# Minibinder variants against a Microvirga thioredoxin fold protein

The target was a thioredoxin fold domain-containing protein from Microvirga.

Target sequence: MQRRTFLTLAAGLSGGALLPGRADAGAAEMAFARVTTPNEFDTAVARARDQHKPILVYVTADWCPVCGSVDRQVFSNPIIMIRLYPIALIRADVSMISDGNRALMQRLRVPGPPTMFFMGPKGGGEIPRTRLTGSVNANLFLDTLNLTGF

Starting binder sequence: MLEVLMLINQLKDPEPKAWAMEMNGHAAGDITMAEKFIKKAKEEGGEEAEKELALEKAALQMVLRNYAKFKENVEMYLEDEANQ

The two are predicted to dock like this:
């Protein structure tokens, strides 16, 4: 019997986007710092750089058709979770049609979720050739991560 | 889904357009799968199938709400292009 669990995506969550007891992206998703505006993004980047960590930016939305698959294939993968341990994880949550989300998407030059890219630990913007848009599997993500040298 | 495809085809910027086309294809697949699970649950019958049917109908409603939000985002892109 194949059941789809819709509890993590159900409308009516109070105080957050997550339901108790999520099992699909547990450790990796809990490690992401959630941001929804350019100011929150800048704060998260600054914090990561104070810790001298490289950064993964993951733009996602609860309505996004592909984002659940990316979460399962990439961010629940044990090999990838180990590789991401030294990396600061920023989740840009663009689930809402709000001025903050629109400004964040424009700042990041994002066509839409899912989109991800890497930033260096010392400064600068997005690392060239690390941007992935749309459907991403474990192999493609690992190849991109390997390109960074992190 | 024809209405959303027509909106996507109006996009001028190739990168948002390509993104939207890919997302629309995945959303269509999600709707088709949810409808298949509902059909299977109806065919099975019985007490457990009735519980499964309720869950699958709720899942379809969620997929449809997500698709409506996706459509709103395509409309936002079109509005942004019109204002450039």
């Amino acid at each position: 019997m194949q059941r789809r669990t819709f509890l993590t995506l159900a409308a009516g969550l109070s105080g957050g986007a997550l339901l108790p007891g999520r099992a699909d992206a547990g450790a990796a998703e809990m490690a992401f710092a959630r941001v929804t505006t350019p100011n929150e993004f800048d704060t998260a980047v600054a914090r990561a750089r104070d810790q001298h960590k490289p950064i993964l930016v993951y733009v996602t939305a609860d309505w996004c058709p592909v984002c659940g698959s990316v979460d399962r294939q990439v961010f629940s993968n044990p090999i990838i979770m180990i590789r991401l341990y030294p990396i600061a994880l920023i989740r840009a949550d663009v689930s809402m049609i709000s001025d903050g989300n629109r400004a964040l998407m424009q700042r990041l030059r994002v066509p839409g979720p899912p989109t991800m890219f890497f930033m260096g630990p010392k400064g600068g913007g997005e690392i060239p050739r690390t941007r992935l848009t749309g459907s991403v599997n474990a192999n493609l993500f690992l190849d991109t991560l390997n390109l960074t040298g992190f | 889904m024809l209405e959303v495809l027509m909106l996507i085809n109006q996009l001028k910027d190739p990168e948002p357009k390509a993104w939207a086309m890919e997302m629309n294809g995945h959303a269509a697949g999600d709707i088709t799968m949810a409808e298949k699970f509902i059909k299977k649950a109806k065919e099975e019958g019985g007490e457990e199938a009735e519980k499964e049917l309720a869950l699958e109908k709720a899942a379809l409603q969620m997929v449809l709400r997500n698709y409506a939000k996706f459509k709103e985002n395509v409309e936002m892109y079109l509005e942004d292009e019109a204002n450039q």

All structures and changes in binding described here were predicted by computation, not measured.

## Helix 3 and the target's N-terminal region and Trp63

The first mutant carried E52I, replacing a binder glutamate that rested against the target's Arg3. In the prediction, it looked like neither a better nor a worse binder than the starting design, which was retained. The pose shifted and Ile52 found no lasting partner, suggesting that the Arg3 contact had contributed little.

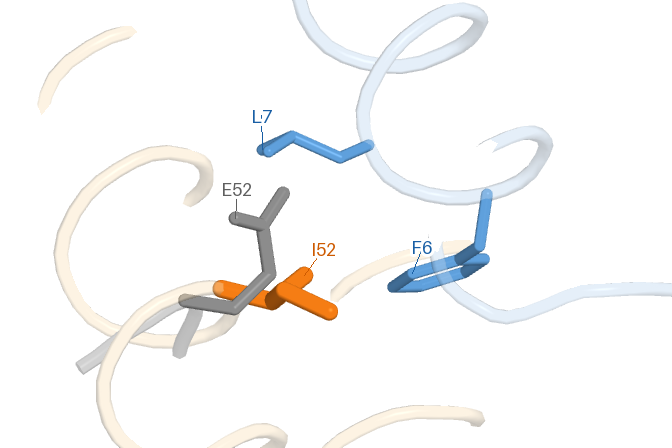
E52I, with the old binder laid onto the new pose, the old side chain gray, the new one orange, and target Phe6 and Leu7 blue. Each close-up shows one of several predicted models, with close polar atoms joined by dashes; a bond that most other predictions lack is treated as absent in the text.

N73H changed a helix 3 asparagine that touched the target's Trp63. Per the model, it probably enhanced recognition of the target, and this mutant became the best design so far. His73 kept Trp63 and also reached target Ile97. The larger ring may have fitted this surface better, although an accompanying shift in pose left the cause uncertain.

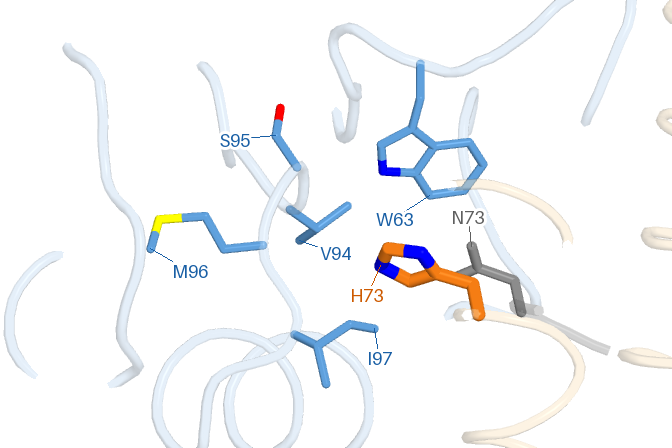
N73H with target Trp63 and the stretch from Val94 to Ile97.

E56L replaced a helix 3 glutamate that grazed the target's Phe6. With it in place, the binder was predicted to fall far short of the best design so far. The model could not place the mutant reliably on the target. So faint an original contact did not explain so large a loss.

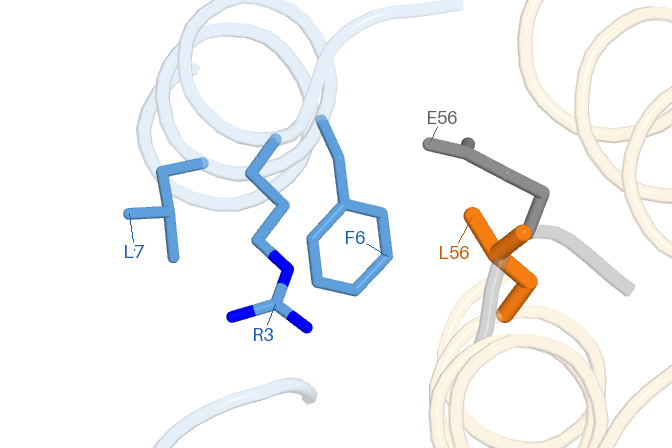
E56L with target Arg3, Phe6 and Leu7.

The next mutant combined F37Y in helix 2 with F70E in helix 3, where the phenylalanines had lain against target Phe6 and Trp63, respectively. It looked like a far worse binder in the model, and no dependable pose emerged. Putting a carboxylate against the tryptophan ring was a plausible cause, but the two changes were not separated.

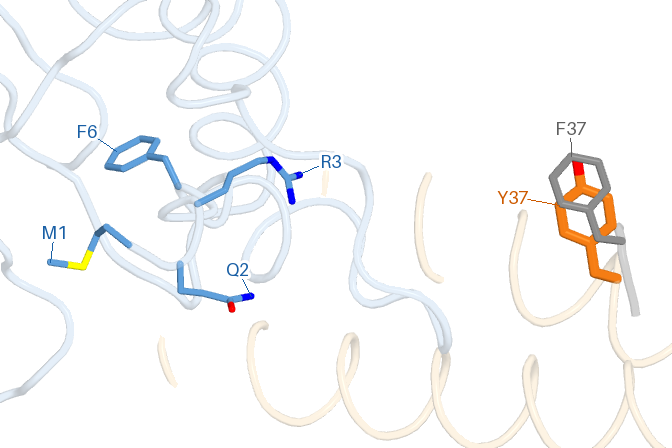
F37Y with target Met1, Gln2, Arg3 and Phe6.

## Around the target's Pro111 to Pro114 loop

Y77L removed a helix 3 tyrosine that leaned on target Pro111 and hydrogen bonded to the backbone of Val110 and Pro111. The model indicated that this probably improved recognition, and the change was carried forward. Leu77 only brushed Pro111, but the binder's Pro16 now met that proline. Binder His73 also gained a hydrogen bond to the Pro111 backbone and traded target Ile97 for Met105. The smaller side chain may have let its neighbors settle against the loop, outweighing the lost hydrogen bonds.

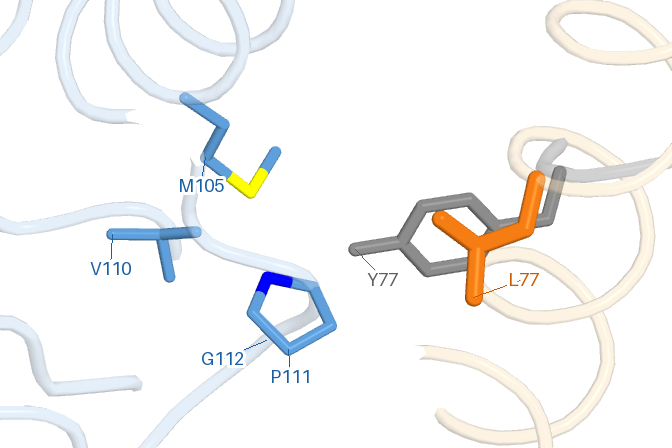
Y77L with target Met105, Val110, Pro111 and Gly112.

M23L altered a helix 2 methionine nestled against target Pro65, Val66 and Pro114. With leucine there, the binder matched the best design so far in predicted binding, and methionine stayed. Leu23 kept Pro65 and Val66 but lost Pro114, so covering the first two with a hydrophobic side chain appeared sufficient.

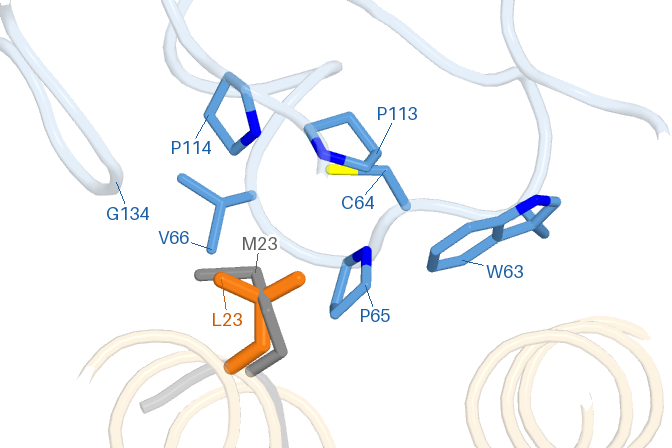
M23L with target residues including Pro65, Val66 and Pro114.

## The middle and end of helix 3

N66I replaced a binder asparagine lying against target Trp63. The modelled mutant looked like a far worse binder than the best design so far. Ile66 still touched Trp63 and added target Leu13, so the contacts alone did not account for the drop. The site may favor a polar group, or a beta-branched side chain may have sat poorly in the helix.

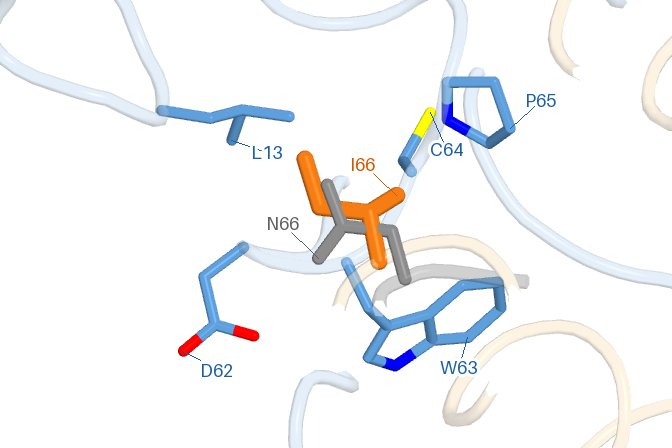
N66I with target Leu13 and the stretch from Asp62 to Pro65.

A59Y enlarged a binder alanine that was just within reach of target Leu7. Per the model, recognition probably remained intact, and the change was not kept. Tyr59 made no persistent contact, so its ring apparently added no useful interface.

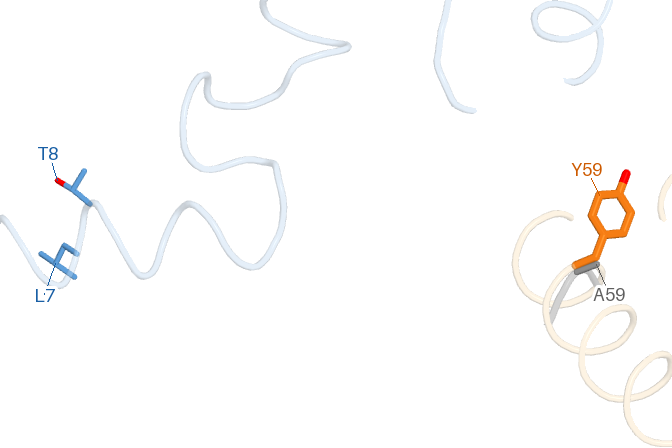
A59Y with target Leu7 and Thr8.

F70R and D80A came together, replacing the binder's phenylalanine on target Trp63 and its aspartate in a salt bridge with target Arg102. With both in place, the binder underperformed the best design so far by a wide computed margin. Arg70 touched target Trp63 and Pro65, while Ala80 had no regular partner. Losing the aromatic ring, the salt bridge or both could have been responsible.

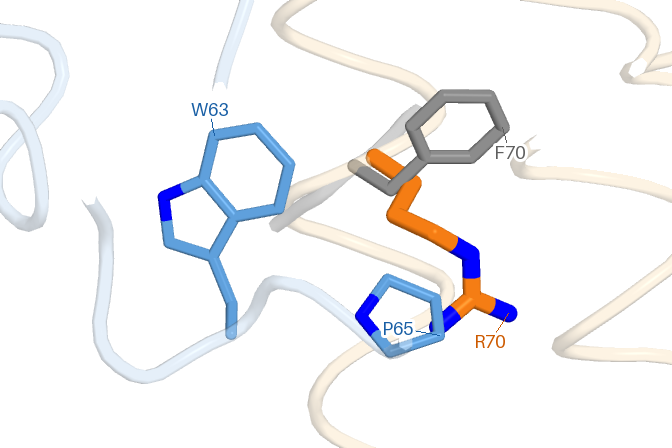
F70R with target Trp63 and Pro65.

F70S changed only that phenylalanine beside target Trp63. This mutant was predicted to be a far worse binder. Ser70 still touched the tryptophan, but the binder's Met23 lost its contact with target Pro65. A small polar side chain probably could not replace the broad nonpolar face of phenylalanine, a reading consistent with both double mutants that put a charge here.

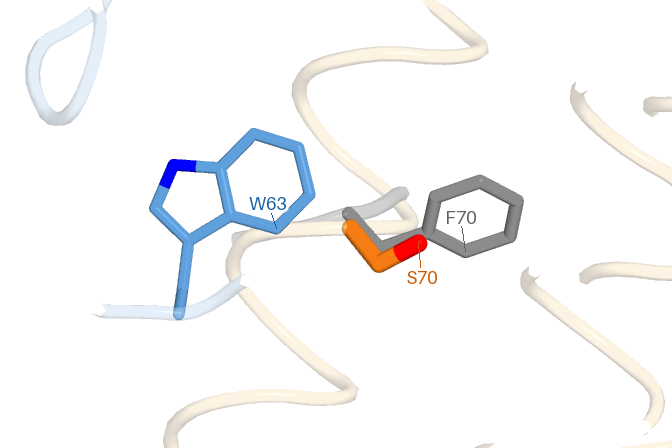
F70S with target Trp63.

V63F was paired with H73N, which restored the starting asparagine. The binder's Val63 had no stable target contact, while His73 touched target Trp63 and Met105 and hydrogen bonded to the Pro111 backbone. According to the model, the pair probably enhanced recognition, and this became the best design so far. Phe63 likewise had no stable contact, and Asn73 kept Trp63 and the hydrogen bond but lost Met105. The pose shifted, binder Lys69 gained a hydrogen bond to the backbone of target Met96, and binder Asp80 met target Gln106. The benefit may have come from this reseating, though neither change could be credited alone.

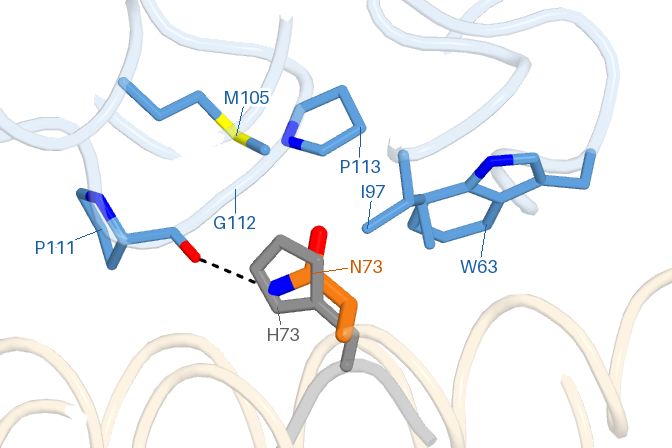
H73N with target residues including Trp63, Met105 and Pro111.

N66D returned to the binder's Asn66, still resting on target Trp63. With aspartate in place, the binder was computed to match the best design so far, and asparagine stayed. Asp66 preserved the contact. Set beside the isoleucine result, this suggested that a small polar side chain shaped like asparagine mattered more than its charge.

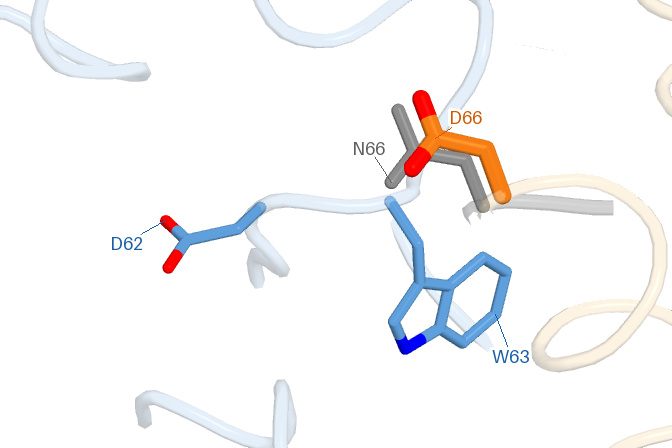
N66D with target Asp62 and Trp63.

## Helices 2 and 3 across the binding face

M33Y and N73M were made together. The binder's Met33, in helix 2, skimmed target Arg4, while Asn73 touched target Trp63 and hydrogen bonded to the Pro111 backbone. The mutant looked neither better nor worse in the prediction and was set aside. Tyr33 held no contact, whereas Met73 lost the hydrogen bond and spread across target Trp63, Val94, Ile97, Met105 and Pro113. The pose moved, separating binder Leu77 from target Pro111 and binder Asp80 from target Gln106. These losses may have offset the added hydrophobic contact.

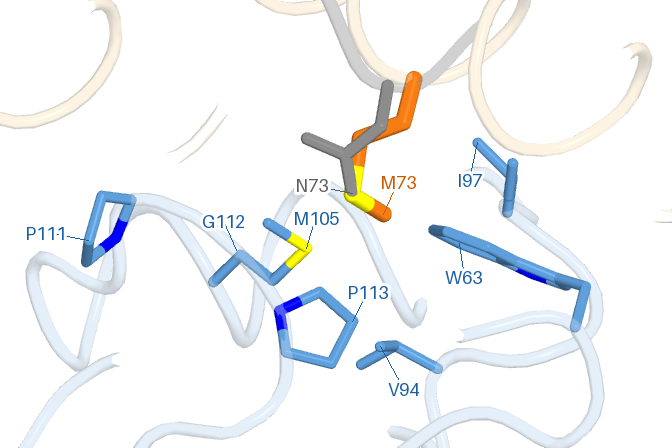
N73M with target residues including Trp63, Val94, Ile97, Met105 and Pro113.

W19Q replaced a helix 2 tryptophan that lay against target Trp63, Pro111, Gly112, Pro113 and Thr133 and hydrogen bonded to the backbone of Gly112 and Pro113. Per the model, it probably impaired recognition severely. No trustworthy pose was found. Glutamine can form hydrogen bonds, but it presumably could not fill the space that the indole ring had occupied between these loops.

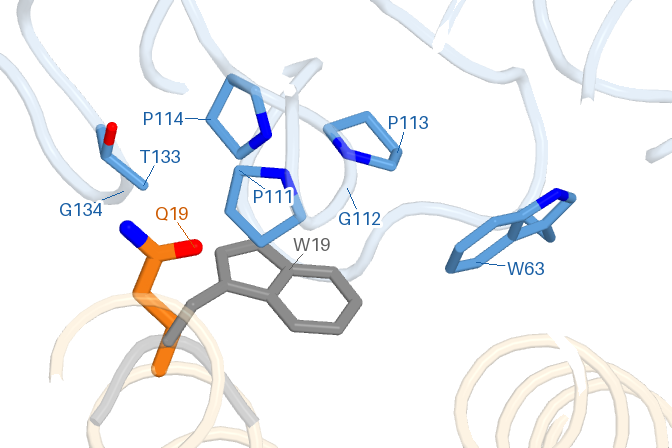
W19Q laid onto the earlier design's pose, with target residues including Trp63, Pro111 to Pro114, and Thr133.

A58Q changed a helix 3 alanine that had no consistent contact with the target. With glutamine there, the binder equalled the best design so far in the model, and alanine was retained. Gln58 did not engage the target either, which probably explained the tolerance.

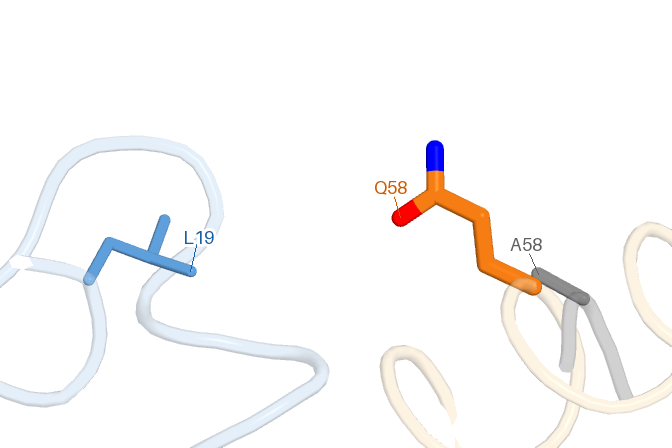
A58Q with target Leu19.

M33E and K51E placed glutamates at the binder's Met33, which lightly touched target Arg4, and Lys51, a helix 3 residue with no steady target partner. The mutant looked like a far worse binder in the prediction. Neither glutamate made a lasting contact, despite the arginines at the target's N-terminus. The contacts did not explain the loss, and neither change could be singled out.

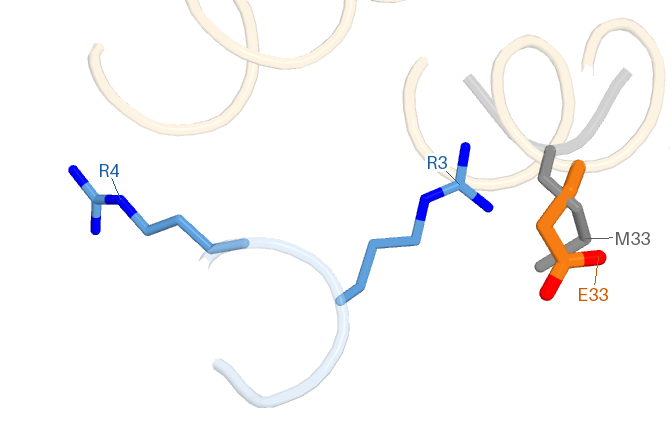
M33E with target Arg3 and Arg4.

## The interface as a whole

The best design overall came from the V63F and H73N mutant. Because position 73 had returned to asparagine, it differed from the start only by V63F and Y77L, yet it was predicted to bind far better, with a confidently modelled interface.

Final binder sequence: MLEVLMLINQLKDPEPKAWAMEMNGHAAGDITMAEKFIKKAKEEGGEEAEKELALEKAALQMFLRNYAKFKENVEMLLEDEANQ

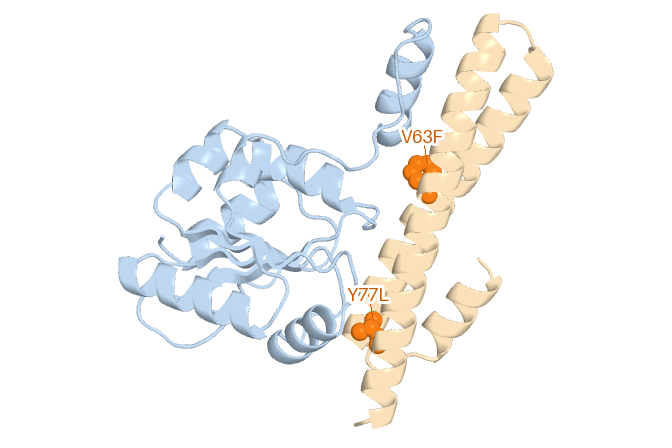
The final complex, with the target pale blue, the binder pale orange, and the side chains that differ from the start as orange spheres.

The predictions favored a binder built around the target's Trp63 and its Pro111 to Pro114 loop. On the binder, that meant large aromatic side chains at Trp19 and Phe70, a small polar residue such as asparagine or aspartate at 66, and a hydrophobic methionine or leucine at 23. Leucine was preferred to tyrosine at 77. Position 73 accommodated asparagine, histidine or methionine, depending on the accompanying changes, and the best design paired Asn73 with Phe63. Binder Glu22 hydrogen bonded to target Ser135, and binder Glu79 formed a salt bridge with target Arg102, but neither was varied.

The predictions argued against polar or charged replacements for binder Trp19 and Phe70, isoleucine at 66, leucine at 56, and paired glutamates at 33 and 51. The changes tried at 52, 58 and 59 brought no computed benefit, and touching more target residues did not by itself improve predicted binding.